Interviewer: The target is Spermatogenesis-associated protein 4.

Target sequence: MLPREVLKWLQSLDLSLPIRNTRRDFSNGYLIAEIFSWYYPKEIQMHSFDNGTSIETKTGNWSIITRFFQRQEFVIPREEIEGTIHCKPAAAQLLVQRIYAILTNRK

Starting nanobody, numbered sequentially along the chain: QVQLVESGGGLVQSGDSLRLSCTASGRTSGIGFMGWYRQAPGKRRELVADITNQGVIDYADSVKGRFTISRDNTKDTVYLQMNSLKPEDTAVYYCNAFDLSTMEKYWGKGTQVTVSS

In silico complex, binder last:
């Protein structure tokens, strides 16, 4: 379950899709990309992402996201990314909390 | 797990063109993006260009308009067309691939490009 302050932050971004199941809804990377597009609109442009569930879609979205993470030198544990892609328990919750800290504390 | 083989480097004159290629082999199904880095003597390795499995391309500012990256989806091969070469393009060019399923980077052995004035 996401902390209340993280949920308020996510709501403030007016994301295009509801978050009903954190584990499932972040798995394809589309919402992760949308969060970063608010902060890095030159680097992350949503027309490059697809909101689908196929492995090809997930791989494409996460390829762009991980390339961006490497360019920004964000330190994100591989387990959080891999676990989110594969819908492992708690992985997306941890990843989103880390992204919150990066984007609100270390601009 | 993934092996990258570059080809196409060489010695050319300023203003000439070269085409590099890099073929991935082994467990390639998880590769999310491939690209090219270069390292000149005494300098850090720098990105030249990369391309995702969905065709999203990025270039270093120093090569925009002169270099073109492309990918052959059927052969796990990326190409770098280098036009209007300058002496400052002289470097070892390394192919790079990132496997999204293992979160690992792979590098080729590099191919030398030398541009004489």
């Amino acid at each position: 379950m996401l902390p209340r302050e993280v949920l308020k932050w996510l709501q403030s971004l007016d994301l295009s899709l509801p978050i009903r199941n954190t584990r499932r809804d972040f798995s394809n990377g589309y919402l992760i990309a949308e969060i970063f597009s608010w902060y890095y609109p030159k680097e992350i442009q949503m027309h490059s992402f697809d909101n689908g569930t196929s492995i090809e879609t997930k791989t494409g979205n996460w390829s762009i996201i991980t390339r961006f993470f490497q360019r920004q030198e964000f330190v994100i544990p591989r387990e959080e990314i891999e676990g989110t892609i594969h819908c492992k328990p708690a992985a997306a919750q941890l990843l989103v909390q880390r992204i919150y800290a990066i984007l609100t504390n270390r601009k | 797990q993934v092996q990258l083989v570059e080809s196409g480097g060489g010695l050319v004159q300023s203003g000439d063109s070269l085409r590099l290629s890099c073929t991935a082999s082994g467990r390639t199904s998880g590769i999310g993006f491939m690209g090219w880095y270069r390292q000149a003597p005494g300098k850090r390795r720098e990105l030249v260009a990369d391309i995702t499995n969905q065709g999203v391309i990025d270039y270093a500012d120093s090569v925009k308009g002169r270099f073109t990256i492309s990918r052959d989806n059927t052969k796990d091969t990326v190409y770098l067309q280098m036009n209007s070469l300058k002496p400052e393009d002289t470097a070892v060019y390394y192919c790079n691939a990132f496997d999204l399923s293992t979160m690992e980077k792979y590098w080729g052995k590099g191919t030398q490009v030398t541009v004489s004035s």

Designer: Every structure and every effect on binding discussed here is a computed prediction, not a measurement.

Interviewer: What does I51V do?

Designer: Predicted binding is essentially unchanged, so the starting design remains the reference. The binder's Ile51, in CDR2, only grazes the target's Arg67, and valine does the same. The methyl group that is removed seems to contribute little.

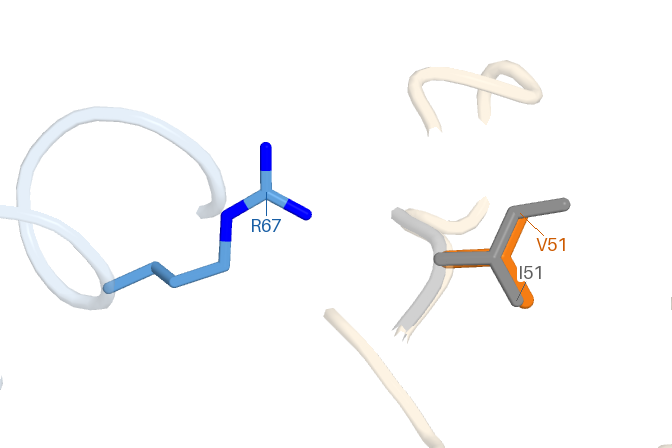
I51V beside the target's Arg67, with the old side chain in gray, the new one in orange and target residues in blue. These views use one predicted model apiece and draw its polar contacts as dashes; the text follows the consensus of the predictions, so the two can differ.

Interviewer: And D58L, further along CDR2?

Designer: That is a predicted loss. The binder's Asp58 forms a salt bridge with the target's Arg71, and leucine, though similar in shape, has no charge to offer. The variant has no reliable modelled placement, so its contacts are unknown, but the missing charge pair is the likely cause.

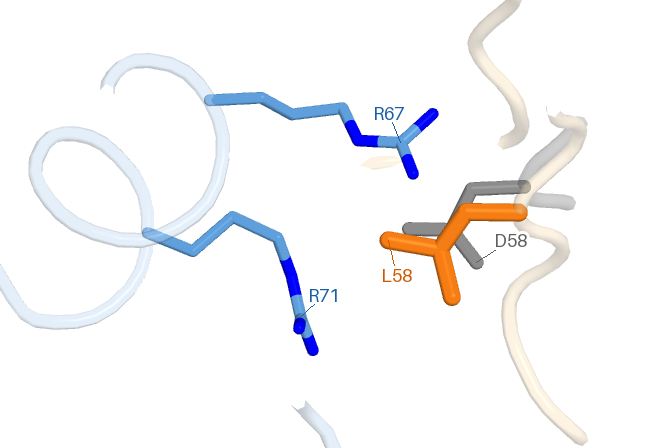
D58L with the target's Arg67 and Arg71.

Interviewer: What about T102R, in CDR3?

Designer: It scores level with the reference and is not kept. The binder's Thr102 hydrogen-bonds through its backbone to the target's Arg78, whereas Arg102 merely brushes that residue. Giving up the bond and bringing in a like charge has no apparent cost, which suggests that little depends on this position.

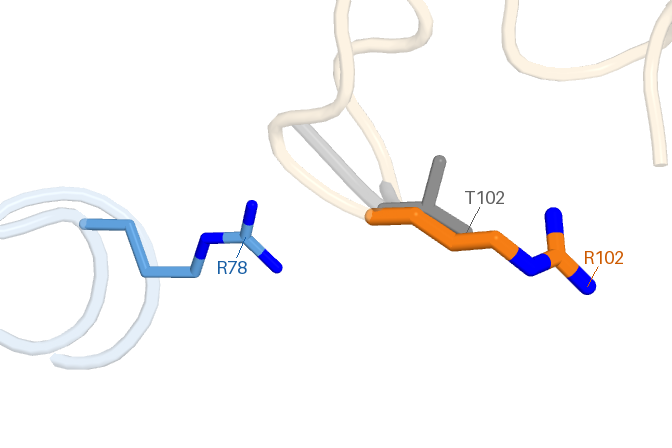
T102R next to the target's Arg78.

Interviewer: How does V56A fare?

Designer: It is predicted to bind more weakly. The binder's Val56, in CDR2, rests against the target's Ile64 and makes a backbone hydrogen bond to Arg67. No dependable pose emerges for the variant. Alanine could in principle keep a backbone bond, so I suspect the problem is the reduced hydrophobic surface facing Ile64.

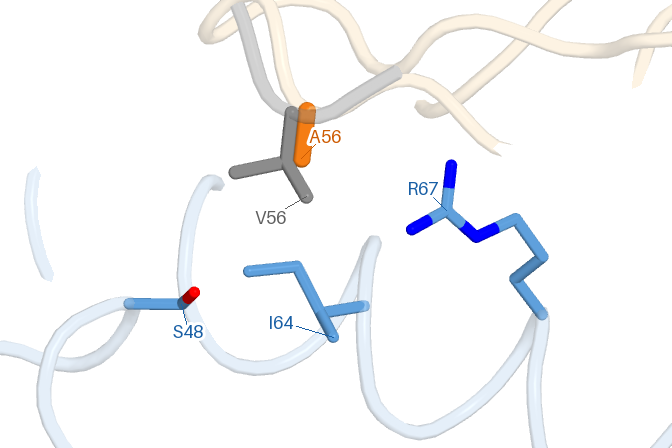
V56A with the target's Ser48, Ile64 and Arg67.

Interviewer: What happens with N53R?

Designer: The variant ranks lower. The binder's Asn53, also in CDR2, lies in light contact with Thr59, Gly60 and Ser63 on a target helix. Those small, neutral residues offer no counter-charge, so a long, positive arginine may be hard to accommodate. That is a guess, since the modelled complex is too uncertain to read.

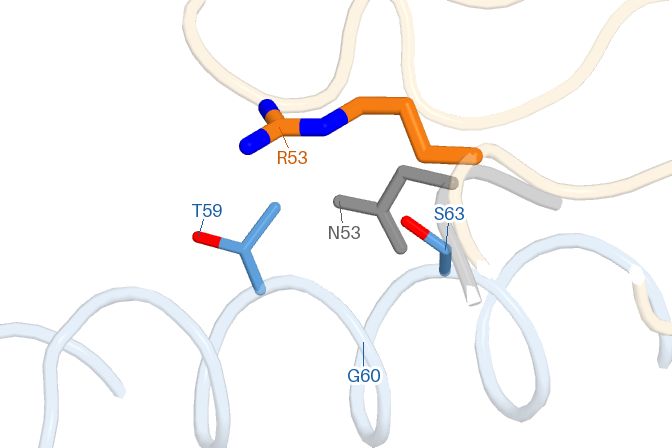
N53R near the target's Thr59, Gly60 and Ser63.

Interviewer: And the pair T52E/L100D?

Designer: Predicted binding is weaker, with no trustworthy pose. In the reference, the binder's Thr52 sits against the target's Ser63, while Leu100, in CDR3, covers the target's Thr59, Trp62, Thr66 and Ile85. Both changes put a negative charge against uncharged surface, where shedding water is costly. Either or both could be responsible.

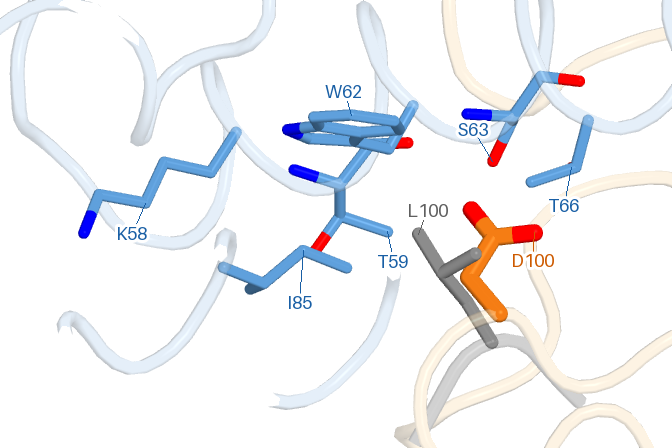
L100D, with the variant laid onto the reference's pose, among the target's Thr59, Trp62, Ser63, Thr66 and Ile85.

Interviewer: What does Q54P bring?

Designer: A large predicted gain, and this variant becomes the reference. The binder's Gln54 touches the target's Gly60 and hydrogen-bonds to the backbone of Glu56. Proline gives up that bond but lies against both Gly60 and Ile64, and the binder's Thr52 gains contact with the target's Arg67. The backbone hydrogen bonds from the binder's Gly32 to Ser63 and from Thr102 to Arg78 also disappear.

Glycine leaves a helix surface open to close approach, so a compact nonpolar ring probably fits well there, and proline may also stiffen CDR2. Here, fit seems to outweigh the lost hydrogen bonds.

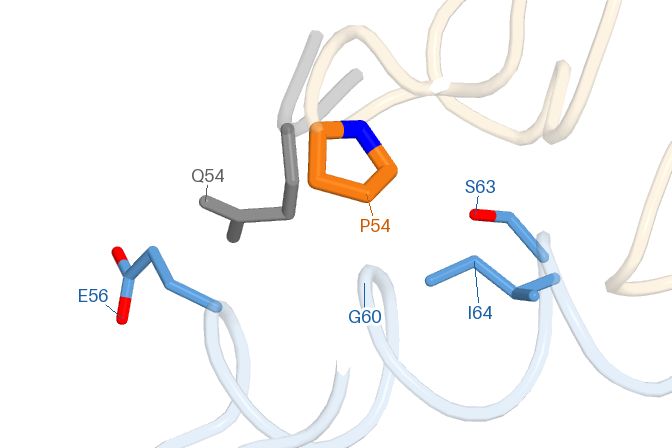
Q54P with the target's Glu56, Gly60, Ser63 and Ile64.

Interviewer: With Pro54 in place, what about L100M?

Designer: It is predicted to bind more tightly, so Met100 is carried forward too. The binder's Leu100 now contacts the target's Thr59, Trp62 and Thr66. Methionine keeps these and reaches Ser63 as well, while the binder's Asn53 also settles against Ser63. An unbranched, flexible side chain plausibly follows this surface better while staying nonpolar beside the tryptophan.

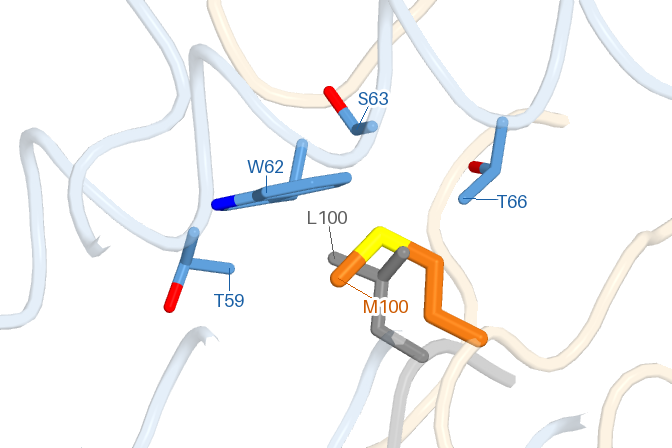
L100M with the target's Thr59, Trp62, Ser63 and Thr66.

Interviewer: How does N53Y/M100H compare?

Designer: It scores far below the reference. The binder's Tyr53 trades asparagine's contact with the target's Ser63 for Thr59 and Glu56, hydrogen-bonding to the latter. His100 retains Thr59 and Thr66 but loses Trp62 and Ser63. A rigid, more polar ring may be a poor substitute for methionine, although tyrosine could share the blame. The new hydrogen bond does not rescue the pair.

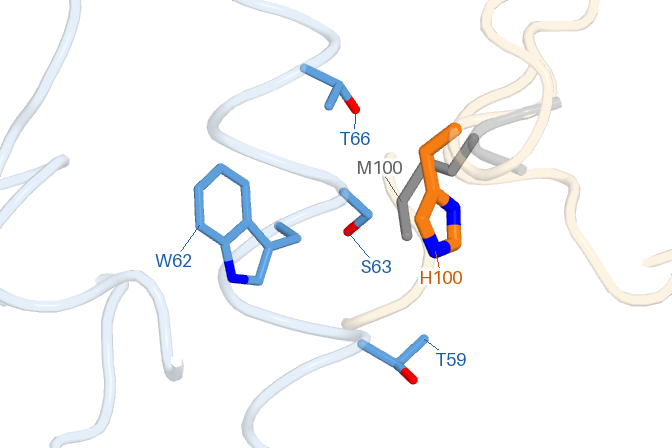
M100H with the target's Thr59, Trp62, Ser63 and Thr66.

Interviewer: What is the result for I51E/T52N?

Designer: A large predicted loss, and the variant cannot be placed on the target with any certainty. In the reference, the binder's Thr52 nestles against the target's Ser63, Ile64 and Arg67, while Ile51 hardly meets Arg67. Asparagine lacks threonine's branching and methyl group, which may spoil that fit. Position 51 usually points into a nanobody's core, so glutamate could also disturb the loop's support. The two effects cannot be separated.

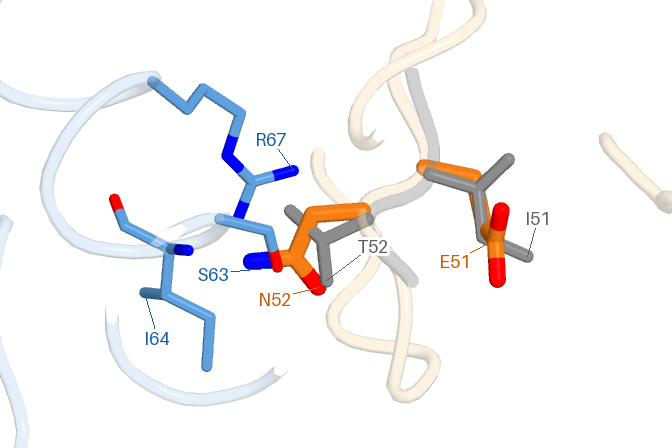
I51E/T52N, with the variant laid onto the reference's pose, beside the target's Ser63, Ile64 and Arg67.

Interviewer: And G32I/T102S?

Designer: This one ranks lower. The binder's Gly32, in CDR1, only skims the target's Ser63, whereas isoleucine presses against Ser63 and Thr66. Ser102 has no stable contact in place of threonine's slight one with the target's Arg78, though the binder's Ser101 gains a backbone hydrogen bond to that arginine. Meanwhile, Asn53 comes away from the target's Ser63, and Met100 from Thr59 and Trp62. The added bulk at 32 may displace neighbouring loops, but that change is not tested alone.

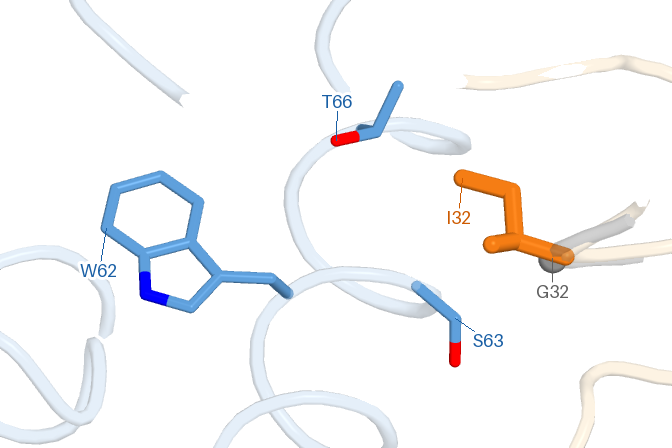
G32I with the target's Trp62, Ser63 and Thr66.

Interviewer: What does T52S do by itself?

Designer: Predicted binding is weaker. Serine keeps the hydroxyl of the binder's Thr52 but lacks its methyl, and the close contacts with the target's Ser63, Ile64 and Arg67 all become marginal. The binder's Asn53 also loses the target's Ser63, and Met100 loses Thr59. That methyl appears to help seat more than its own loop.

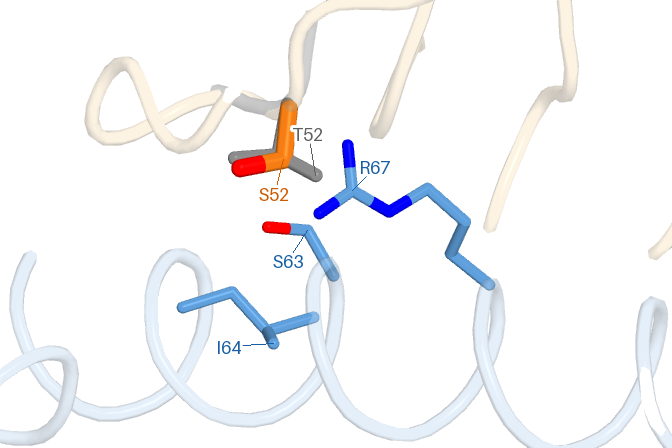
T52S with the target's Ser63, Ile64 and Arg67.

Interviewer: How about N53L/T102D?

Designer: It scores far above the reference and replaces it, joining both changes to Pro54 and Met100. Where the binder's Asn53 lies against the target's Ser63 alone, leucine also covers Thr59 and makes a backbone hydrogen bond to Ser63. The binder's Phe33, in CDR1, gains contact with the target's Thr66. Asp102, like threonine before it, just grazes the target's Arg78.

The contacts point toward leucine, a medium-sized nonpolar residue that could suit this shallow stretch of helix. Still, aspartate might attract Arg78 from a distance, and this pair cannot settle the credit.

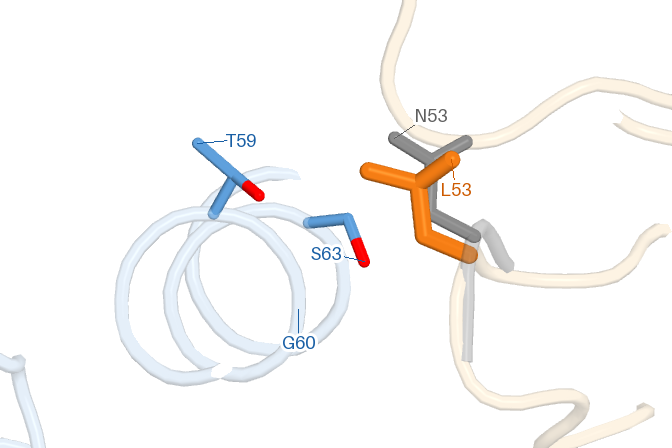
N53L with the target's Thr59, Gly60 and Ser63.

Interviewer: From there, what does D102Y do?

Designer: The variant ranks about the same, so Asp102 stays. Both aspartate and tyrosine at this binder position make only glancing contact with the target's Arg78. The negative charge is apparently dispensable, which indirectly supports Leu53 as the main source of the previous predicted gain.

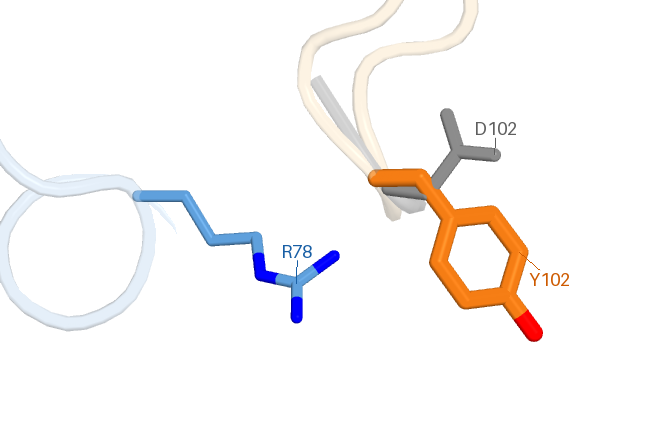
D102Y next to the target's Arg78.

Interviewer: What about P54E?

Designer: It is predicted to bind far more weakly. The binder's Pro54 fits against the target's Gly60 and Ile64, and with glutamate no credible pose remains. The change frees the backbone and puts a charge by a nonpolar patch, near the target's own Glu56. Since glutamine also scores far below proline, the ring itself probably matters, beyond any charge repulsion.

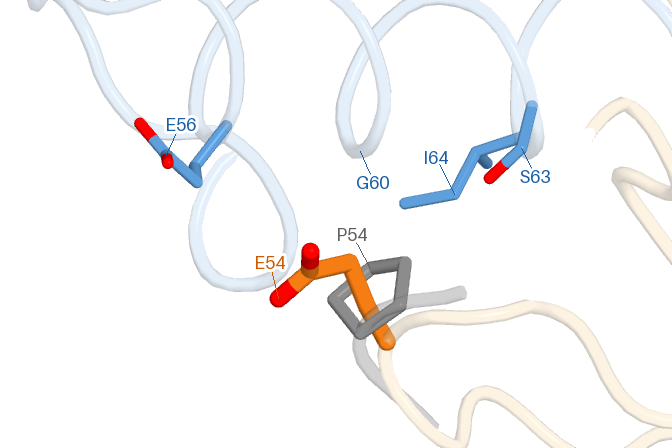
P54E with the target's Glu56, Gly60, Ser63 and Ile64.

Interviewer: And T52S, now that Leu53 is its neighbour?

Designer: This time the predicted loss is large. The binder's Ser52 keeps the target's Ile64 but gives up threonine's contacts with Ser63 and Arg67. Phe33 also slips off the target's Thr66, and Met100 off Thr59. The same methyl thus matters in both backgrounds, perhaps more so once the surrounding fit is closer.

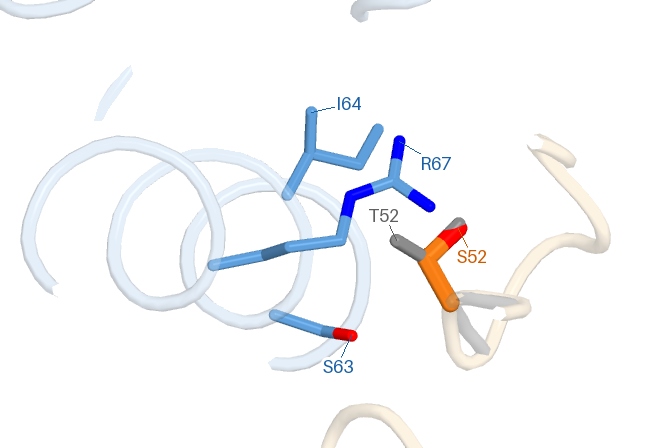
T52S in the Leu53 background, with the target's Ser63, Ile64 and Arg67.

Interviewer: Which design comes out best overall?

Designer: The one carrying N53L/Q54P/L100M/T102D. It ranks far higher than the starting nanobody, and its interface is predicted with confidence.

Final sequence: QVQLVESGGGLVQSGDSLRLSCTASGRTSGIGFMGWYRQAPGKRRELVADITLPGVIDYADSVKGRFTISRDNTKDTVYLQMNSLKPEDTAVYYCNAFDMSDMEKYWGKGTQVTVSS

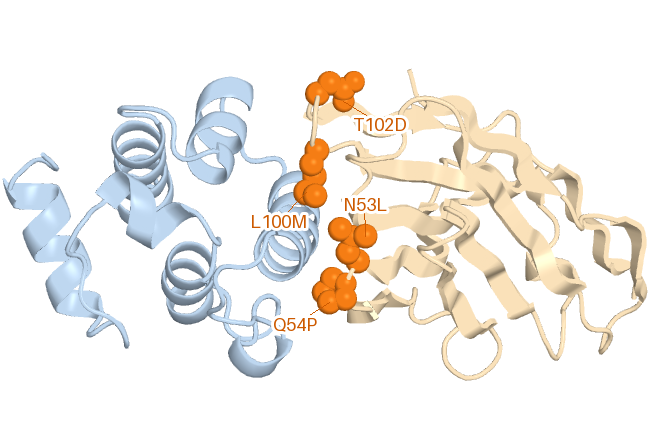
The final complex, with the target in pale blue, the binder in pale orange and the side chains that differ from the start as orange spheres.

Interviewer: So what does this target want from a binder?

Designer: The predictions favor close, largely nonpolar coverage of the target's helical face from Thr59 to Arg67. In the binder's CDR2, that means threonine with its methyl at 52, probably leucine at 53, proline at 54 over the target's Gly60 and Ile64, and valine at 56 beside Ile64. In CDR3, they favor flexible methionine at 100, against the target's Trp62 and its neighbours.

Further along, the target's arginines meet acidic partners: the binder's Asp58 pairs with Arg71, and Asp50 with Arg67 and Arg71. The binder's Phe33, Phe98, Met103 and Lys105 complete the modelled interface around the target's Thr66, Gln70, Arg78 and Ile81, although these four and Asp50 are never varied. Position 102 tolerates very different side chains, and 51 accepts valine.

The predictions disfavor shrinking 52 or 56, replacing the acid at 58 with leucine, and putting arginine at 53 or glutamate at 54. With less certainty, because the changes come in pairs, they also argue against bulk at 32, a charge at 51, and charged or more polar residues at 52 and 100.